Scientist: The target is a DUF1018 domain-containing protein from Flavobacterium: MTKSPPLYDPNGAITPFQIKRIRQLCNFKEEEKNKVVLQATNGATSSLTNLTQAQAVAIIKQFSGNENKDIAKEVVNEFWAYYDKNNPQHRYILSLLIQLGWSIKSEKYGEIADLNRFSNWLKSNKSPVQKPLKKMCPAQTTIVISALESMIVKNYEKGKK

The starting minibinder is: SIEEAYRADHKKVEPGFKRFGRKLEKYILKLEKKEGLSSLSKEDREFIERIVRENIENFRRSFLYYNER

A model of the two together, with the target as the first chain:
């Protein structure tokens, strides 16, 4: 069973939970899925994996009416950045997020990691590992770390800004 | 004891700080070679060290924050 909805990112890629929900609403019929996806994308694609979360919400709303709109957003709102404070890799990720500028102000500590932003990034197609942080094995966590390090390095590119 | 816990945690992550420094160095060398330079300047090395030092300080702040919770 699903544990909690991911955080909603309207411009982010469609989530696995949204894909499953749309397929269920289409009764797992490929022709119906193609029709609703083509309608939602103005003929651009019939592929579910090319949708944004906002497009997925719109499709789900069409089937369920307005009373189910908040349910679709709740599925998207699952928090993926919940970290294990006993995990050194997770603690290192927090420092990388601050270094990346994904941070919020703290009077006591100056800056702390913006975990809402990190959660959204993990759900997006830009993340190399699209799963909750606590469900990653050490090798998967290393892949995320490497991606964050590369993003930071690009921000310090010589001759830029 | 908090200081001892931080030092132990820092030691576990120290290879990460060094790896980050080497990744940054490699990237800057790639850019310098495109500009016809063959080695890091003194300015480049100071920049790399500063960025790594900032990462270590961010790790320390995160450690203190998590220990309050």
């Amino acid at each position: 069973m699903t544990k909690s909805p991911p955080l909603y990112d309207p411009n982010g890629a469609i989530t696995p939970f949204q894909i499953k929900r749309i397929r269920q609403l289409c009764n797992f019929k490929e022709e119906e899925k193609n029709k609703v996806v083509l309608q939602a994308t103005n003929g651009a694609t019939s592929s579910l994996t090319n949708l944004t979360q906002a497009q997925a919400v719109a499709i789900i709303k069409q089937f369920s009416g307005n009373e189910n709109k908040d349910i679709a957003k709740e599925v998207v709102n699952e928090f993926w950045a919940y970290y294990d404070k006993n995990n050194p890799q997770h603690r290192y990720i927090l420092s990388l997020l601050i270094q990346l500028g994904w941070s919020i102000k703290s009077e006591k500590y100056g800056e702390i990691a913006d975990l809402n932003r990190f959660s959204n990034w993990l759900k997006s197609n830009k993340s190399p590992v699209q799963k909750p942080l606590k469900k990653m094995c050490p090798a998967q966590t290393t892949i995320v770390i490497s991606a964050l390090e590369s993003m930071i390095v690009k921000n310090y590119e010589k001759g830029k800004k | 004891s908090i200081e001892e816990a931080y030092r132990a945690d820092h030691k576990k992550v120290e290879p990460g700080f060094k790896r980050f420094g080497r990744k940054l160095e490699k990237y800057i060398l790639k850019l310098e070679k495109k500009e016809g330079l063959s080695s890091l300047s003194k300015e480049d090395r100071e920049f790399i060290e500063r960025i790594v030092r900032e990462n270590i300080e961010n790790f320390r702040r995160s450690f203190l924050y998590y220990n309050e919770r």

Colleague: Nothing is measured in a lab; every structure and outcome is a computed prediction.

Scientist: The first round puts K12R+F20S into the binder. Keep or toss?

Colleague: Toss; predicted binding is far worse. In the starting binder's first helix, K12 rests against target P88, and F20 against target E149 and I152. Serine would remove most of that ring's nonpolar surface, but the variant has no reliable pose to check.

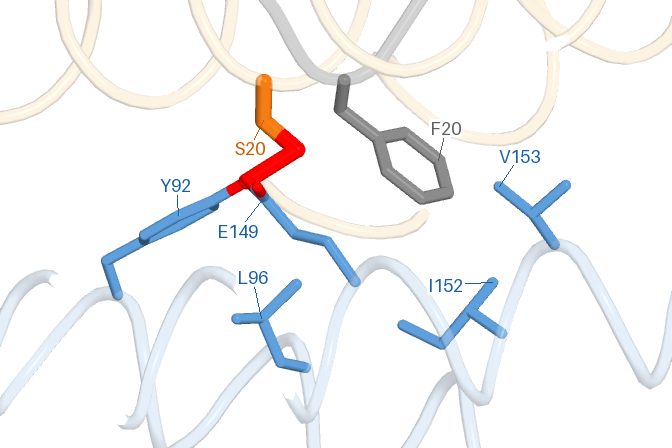
Binder F20S near target Y92, E149 and I152, with the old side chain gray, the new one orange and target residues blue. These views use one predicted model apiece and draw its polar contacts as dashes; only those that persist from model to model count as bonds in the text.

Scientist: Suppose someone swaps in F20H+N55Y. Is that an upgrade?

Colleague: No, a large predicted downgrade, with no dependable pose. Histidine makes binder position 20 more polar, while bulky tyrosine replaces a second-helix asparagine that hydrogen-bonds to target S95 and Q99. Either could be responsible.

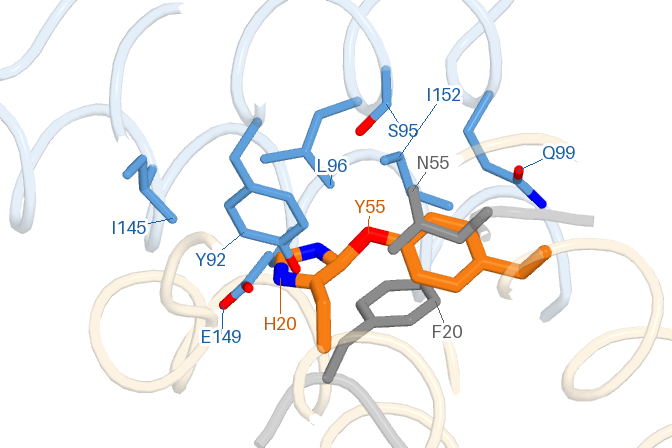
Binder F20H+N55Y, laid onto the earlier pose, near target S95, Q99, E149 and I152.

Scientist: Would L24R+E54Y+L64V outcompete the parent sequence?

Colleague: No, it is predicted to lose badly. In the parent sequence, L24 touches target V153, E54 hydrogen-bonds to target Q99, and L64 meets target Y109. The variant's placement is uncertain, though a charge facing valine seems unfavorable.

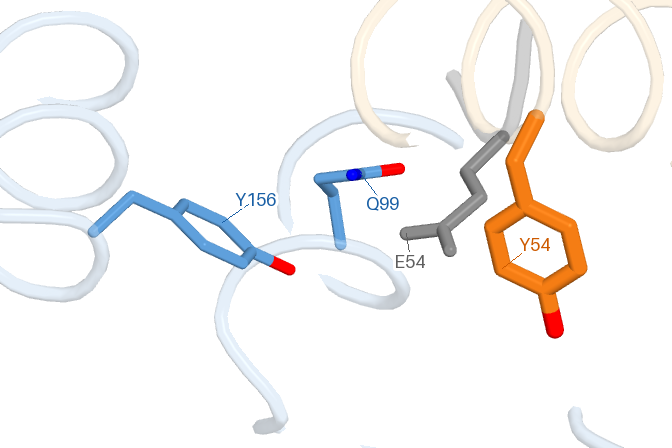
Binder E54Y, laid onto the earlier pose, near target Q99 and Y156.

Scientist: Would you expect F59M+Y66R to loosen the binder's hold?

Colleague: Yes, the modelled hold loosens. Binder F59 lies against target R91, Y92 and S95, while binder Y66 grazes target Y83. Losing the rings may cost packing, but the new contacts are unresolved.

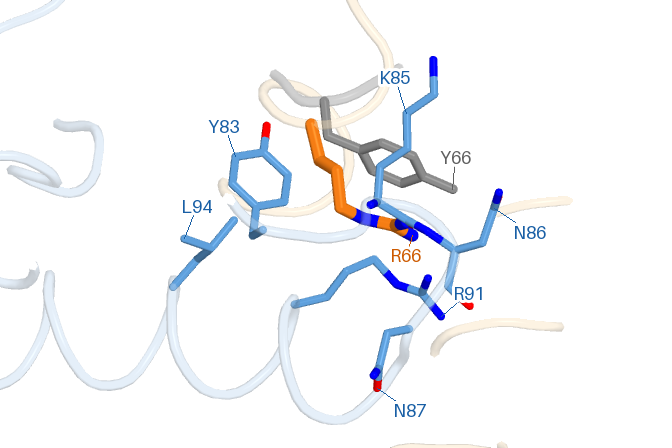
Binder Y66R, laid onto the earlier pose, near target Y83, R91 and L94.

Scientist: Is it true that D9M+F47Y+Y65V binds more poorly?

Colleague: No, it is predicted to bind far more strongly, and becomes the parent sequence. Binder position 9 trades a salt bridge with target R91 for packing across N86, P88 and R91, which may suit flexible methionine. Binder Y47 still meets target Y156, now joined by binder I28 and L31. Binder V65 keeps target Y109 but loses I112. No substitution can take sole credit.

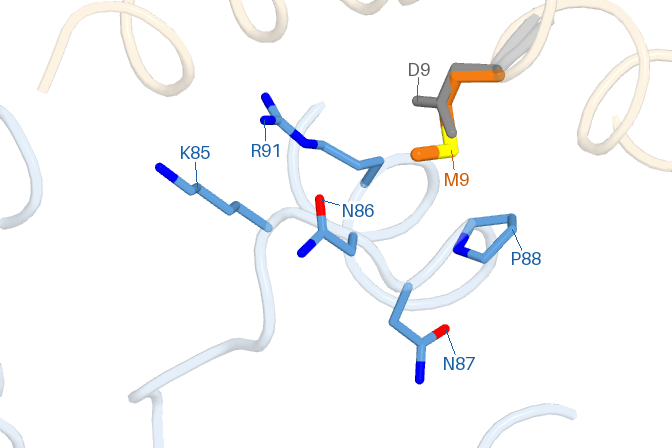
Binder D9M near target N86, P88 and R91, with the old binder laid onto the new pose.

Scientist: Say whether L31I+F59S hurts or helps.

Colleague: It hurts predicted binding greatly, leaving no trustworthy pose. Isoleucine branches differently from binder L31, which touches target Y156, and serine is probably too small to replace F59 against target R91, Y92 and S95.

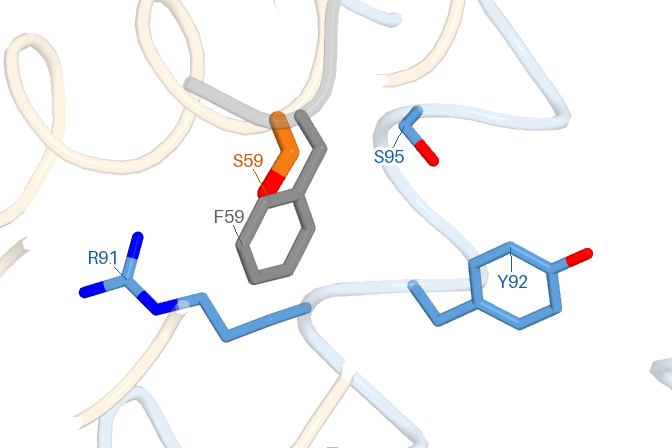
Binder F59S beside target R91, Y92 and S95.

Scientist: Y47M+E54K+F63Y: keep or toss?

Colleague: Toss; computed binding worsens. Binder position 47 moves from target Y156 to K161, and binder I28, L31 and D44 also lose Y156, although I51 gains it. Binder K54 drops the hydrogen bond to target Q99, while Y63 preserves the contacts with target R91. The losses plausibly outweigh the gains.

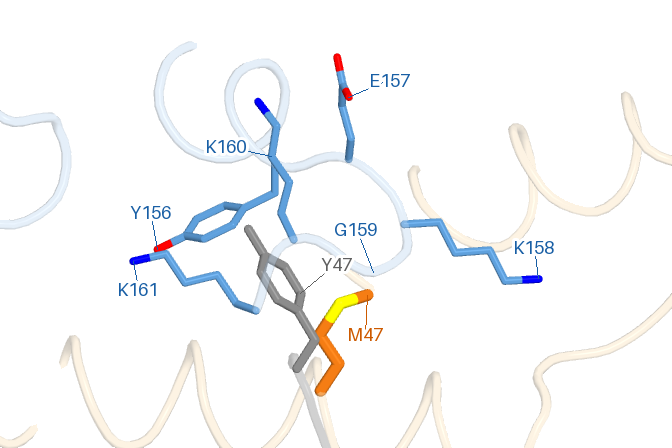
Binder Y47M near target Y156 and K161.

Scientist: Would swapping in K12Q+R19H+S62D be an upgrade?

Colleague: No, a steep predicted downgrade. Binder K12's contact with target P88 and binder R19's salt bridge to target E149 disappear. Aspartate may also be unwelcome where binder S62 brushes nonpolar target L94 and I98. The pose shifts, and none of the new residues holds a steady contact.

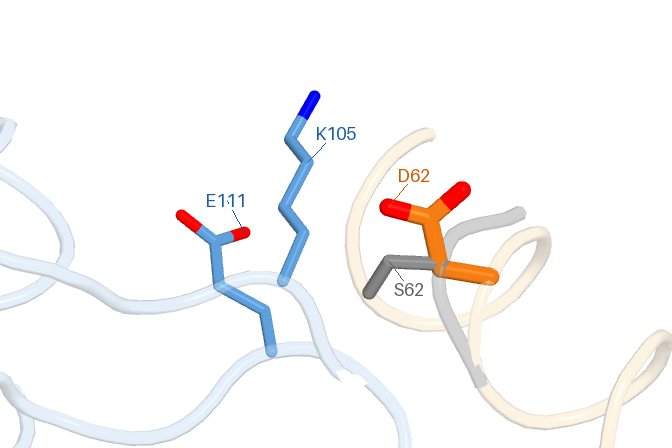
Binder S62D with target K105 and E111, the old binder laid onto the new pose.

Scientist: Would V65Y+R69Q outcompete the parent sequence?

Colleague: Yes, it is predicted to, so both carry forward. Binder Y65 again reaches target I112 as well as Y109. At the binder's tail, Q69 gives up arginine's contacts with target T45, S46 and Y109 and only skims A44, but removes a positive charge near target K108. Binder E68 gains a salt bridge to that lysine, so both packing and charge may contribute.

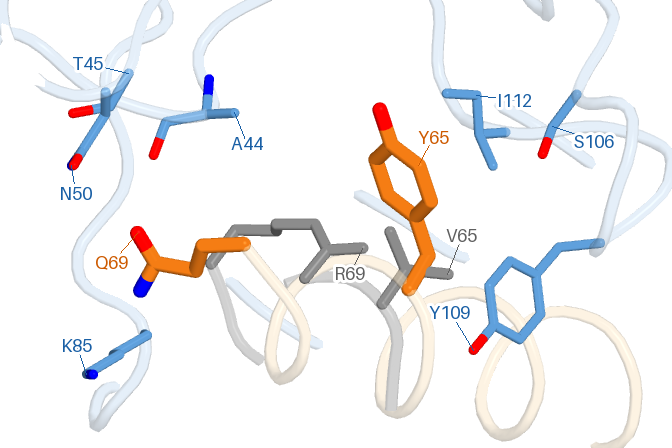
Binder V65Y+R69Q near target A44, Y109 and I112.

Scientist: Would you expect F20L+N55H to loosen the hold?

Colleague: No, the predicted hold tightens, making this the parent sequence. Binder L20 still rests against target E149 and I152, so a ring seems unnecessary there. Binder H55 retains the hydrogen bonds to target S95 and Q99, adds one to Y92, and nestles against Y92, S95 and L96.

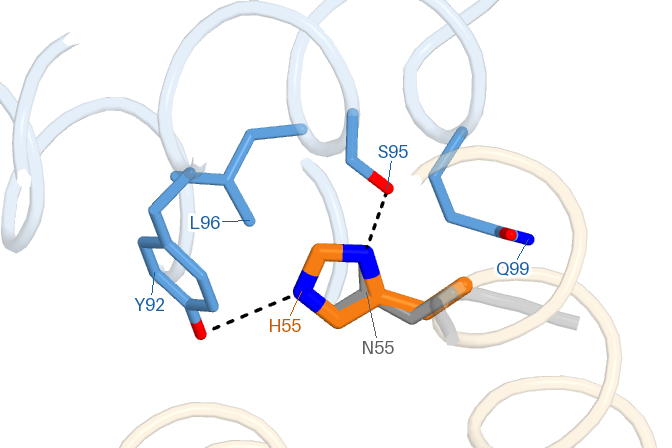
Binder N55H among target Y92, S95, L96 and Q99.

Scientist: In your opinion, does F17W+L24Q bind more poorly?

Colleague: Yes, far more poorly in the prediction. Binder W17 keeps target Y92 and adds S95, but polar Q24 loses target V153. The pose shifts, and binder H55's hydrogen bond to target Y92 disappears. Added bulk or lost nonpolar contact could explain it.

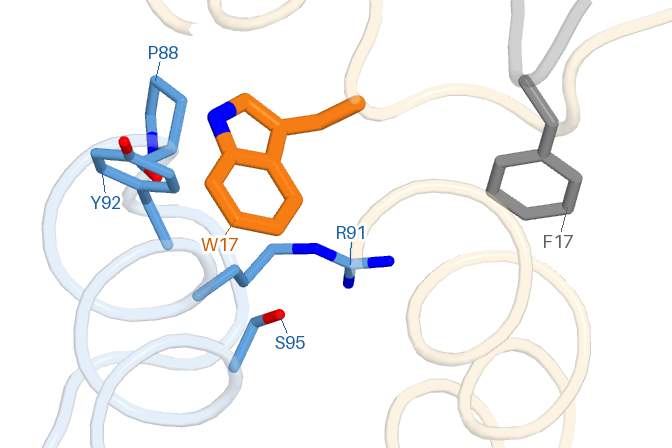
Binder F17W near target Y92 and S95, with the old binder laid onto the new pose.

Scientist: Does I51V+S62A hurt or help?

Colleague: It hurts modelled binding. Binder I51 leans on target Q99, which the shorter valine hardly reaches, possibly weakening the fit. Binder position 62 only grazes target R91 and I98 afterward, much as before, so its contacts explain little.

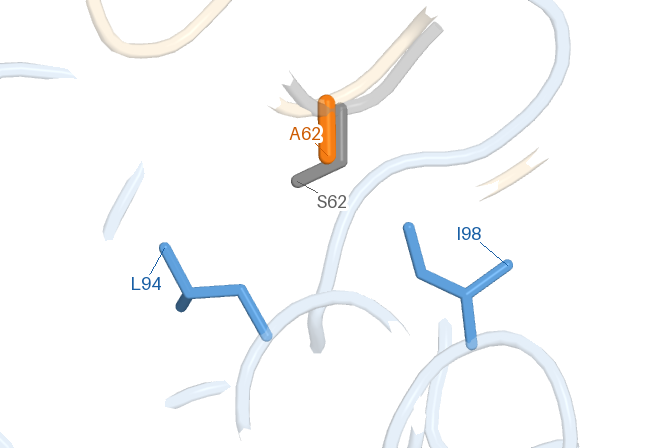
Binder S62A near target L94 and I98.

Scientist: F17Y+F59A+E68M: keep or toss?

Colleague: Toss; predicted binding falls sharply, with no credible pose. Binder F17, against target Y92, acquires a hydroxyl, and binder position 59 again loses its ring. Methionine also cannot reproduce binder E68's salt bridge to target K108. Any of these might matter.

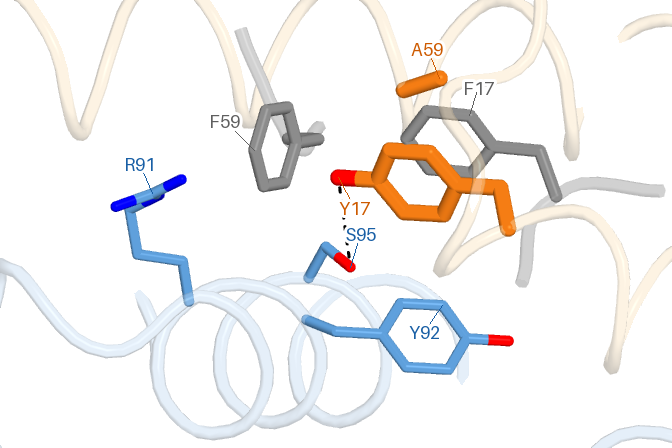
Binder F17Y+F59A beside target R91, Y92 and S95.

Scientist: Suppose someone swaps in H55N+N67S. An upgrade?

Colleague: No, more of a wash in the prediction, so the parent sequence stays. Binder N55 keeps hydrogen bonds to target S95 and Q99 but loses Y92 and L96, and binder S67 loses a hydrogen bond to target R91. Those extra contacts appear dispensable.

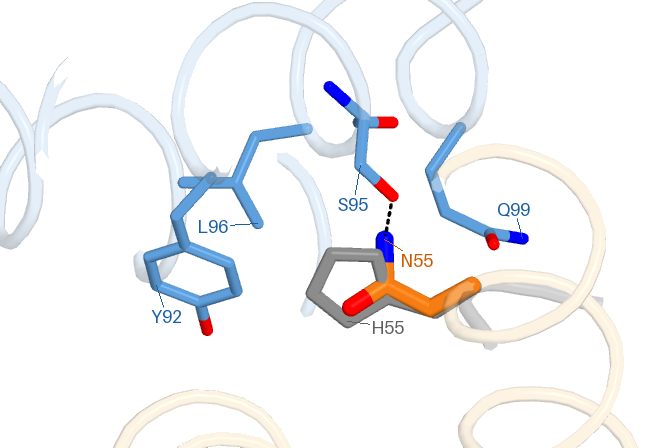
Binder H55N among target Y92, S95, L96 and Q99.

Scientist: Would L20A+F59Y outcompete the parent sequence?

Colleague: No, it is expected to lose heavily. Binder A20 no longer reaches target E149 and I152. Binder Y59 hydrogen-bonds to target R91 but leaves Y92 and S95. The new bond apparently cannot offset the lost packing.

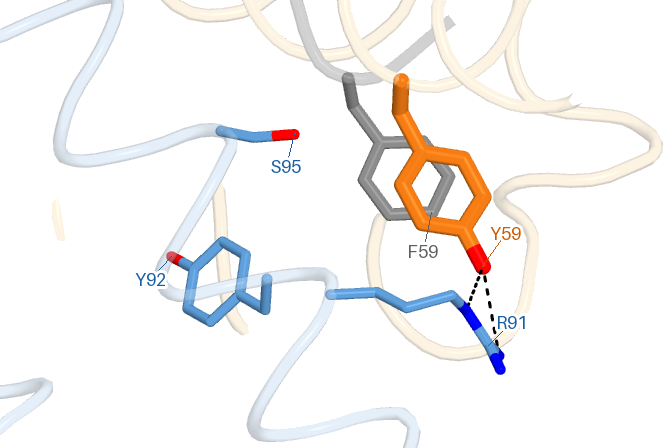
Binder F59Y beside target R91, Y92 and S95.

Scientist: Would G16H+Y66W loosen the hold?

Colleague: Yes, the computed hold loosens. Binder H16 keeps glycine's backbone hydrogen bond to target Y92 and adds packing there, while binder W66 keeps target L94 but loses Y83. Binder L20 also loses target I152, so the larger side chains may disturb the fit.

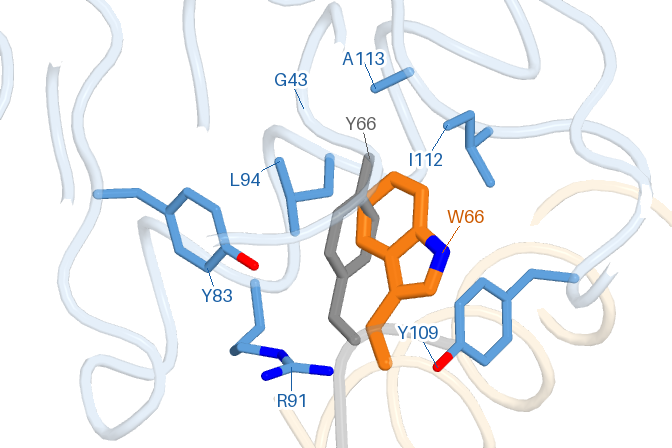
Binder Y66W near target Y83 and L94.

Scientist: Is it true that E54R+H55N binds more poorly?

Colleague: No, predicted binding is comparable, and the parent sequence stays. Binder position 54 exchanges its hydrogen bond to target Q99 for packing there and a salt bridge with target E111. Binder N55 again keeps its bonds to target S95 and Q99 without histidine's packing. The changes may be minor or may cancel.

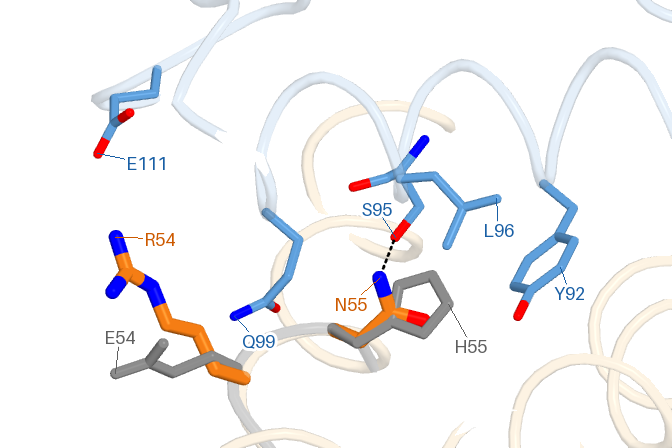
Binder E54R+H55N near target S95, Q99 and E111.

Scientist: Which design ranks best overall?

Colleague: The one carrying D9M+F20L+F47Y+N55H+R69Q, predicted to bind far better than the start: SIEEAYRAMHKKVEPGFKRLGRKLEKYILKLEKKEGLSSLSKEDREYIERIVREHIENFRRSFLYYNEQ

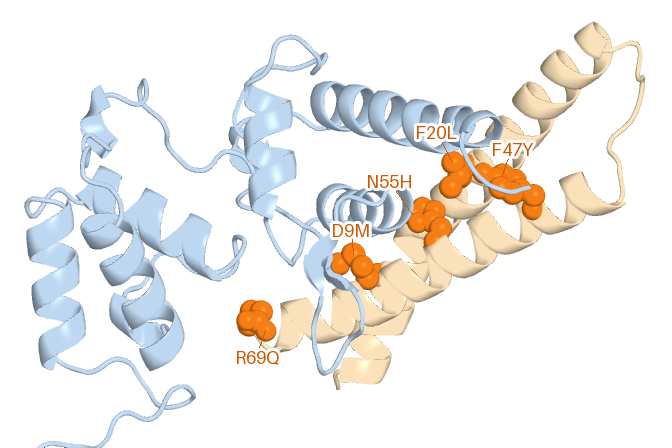
The final complex, with the target pale blue, the binder pale orange and side chains differing from the start as orange spheres.

Scientist: What does this target want from a binder?

Colleague: The predictions favor broad packing, though grouped substitutions make each position's role an inference. On the binder's first helix, that means methionine at 9 against target P88 and R91, and leucines at 20 and 24 against target I152 and V153. On the second, it means tyrosine at 47 against target Y156, phenylalanine at 59 against target R91, Y92 and S95, and tyrosine at 65 against target Y109 and I112.

They also favor histidine or asparagine at binder position 55 to hydrogen-bond with target S95, and complementary charges: binder R19 with target E149, and binder E68 with target K108, beside a neutral binder position 69. They argue against small or polar residues at binder position 20, polar or charged ones at 24, and replacing F59, since every variant that does so ranks lower.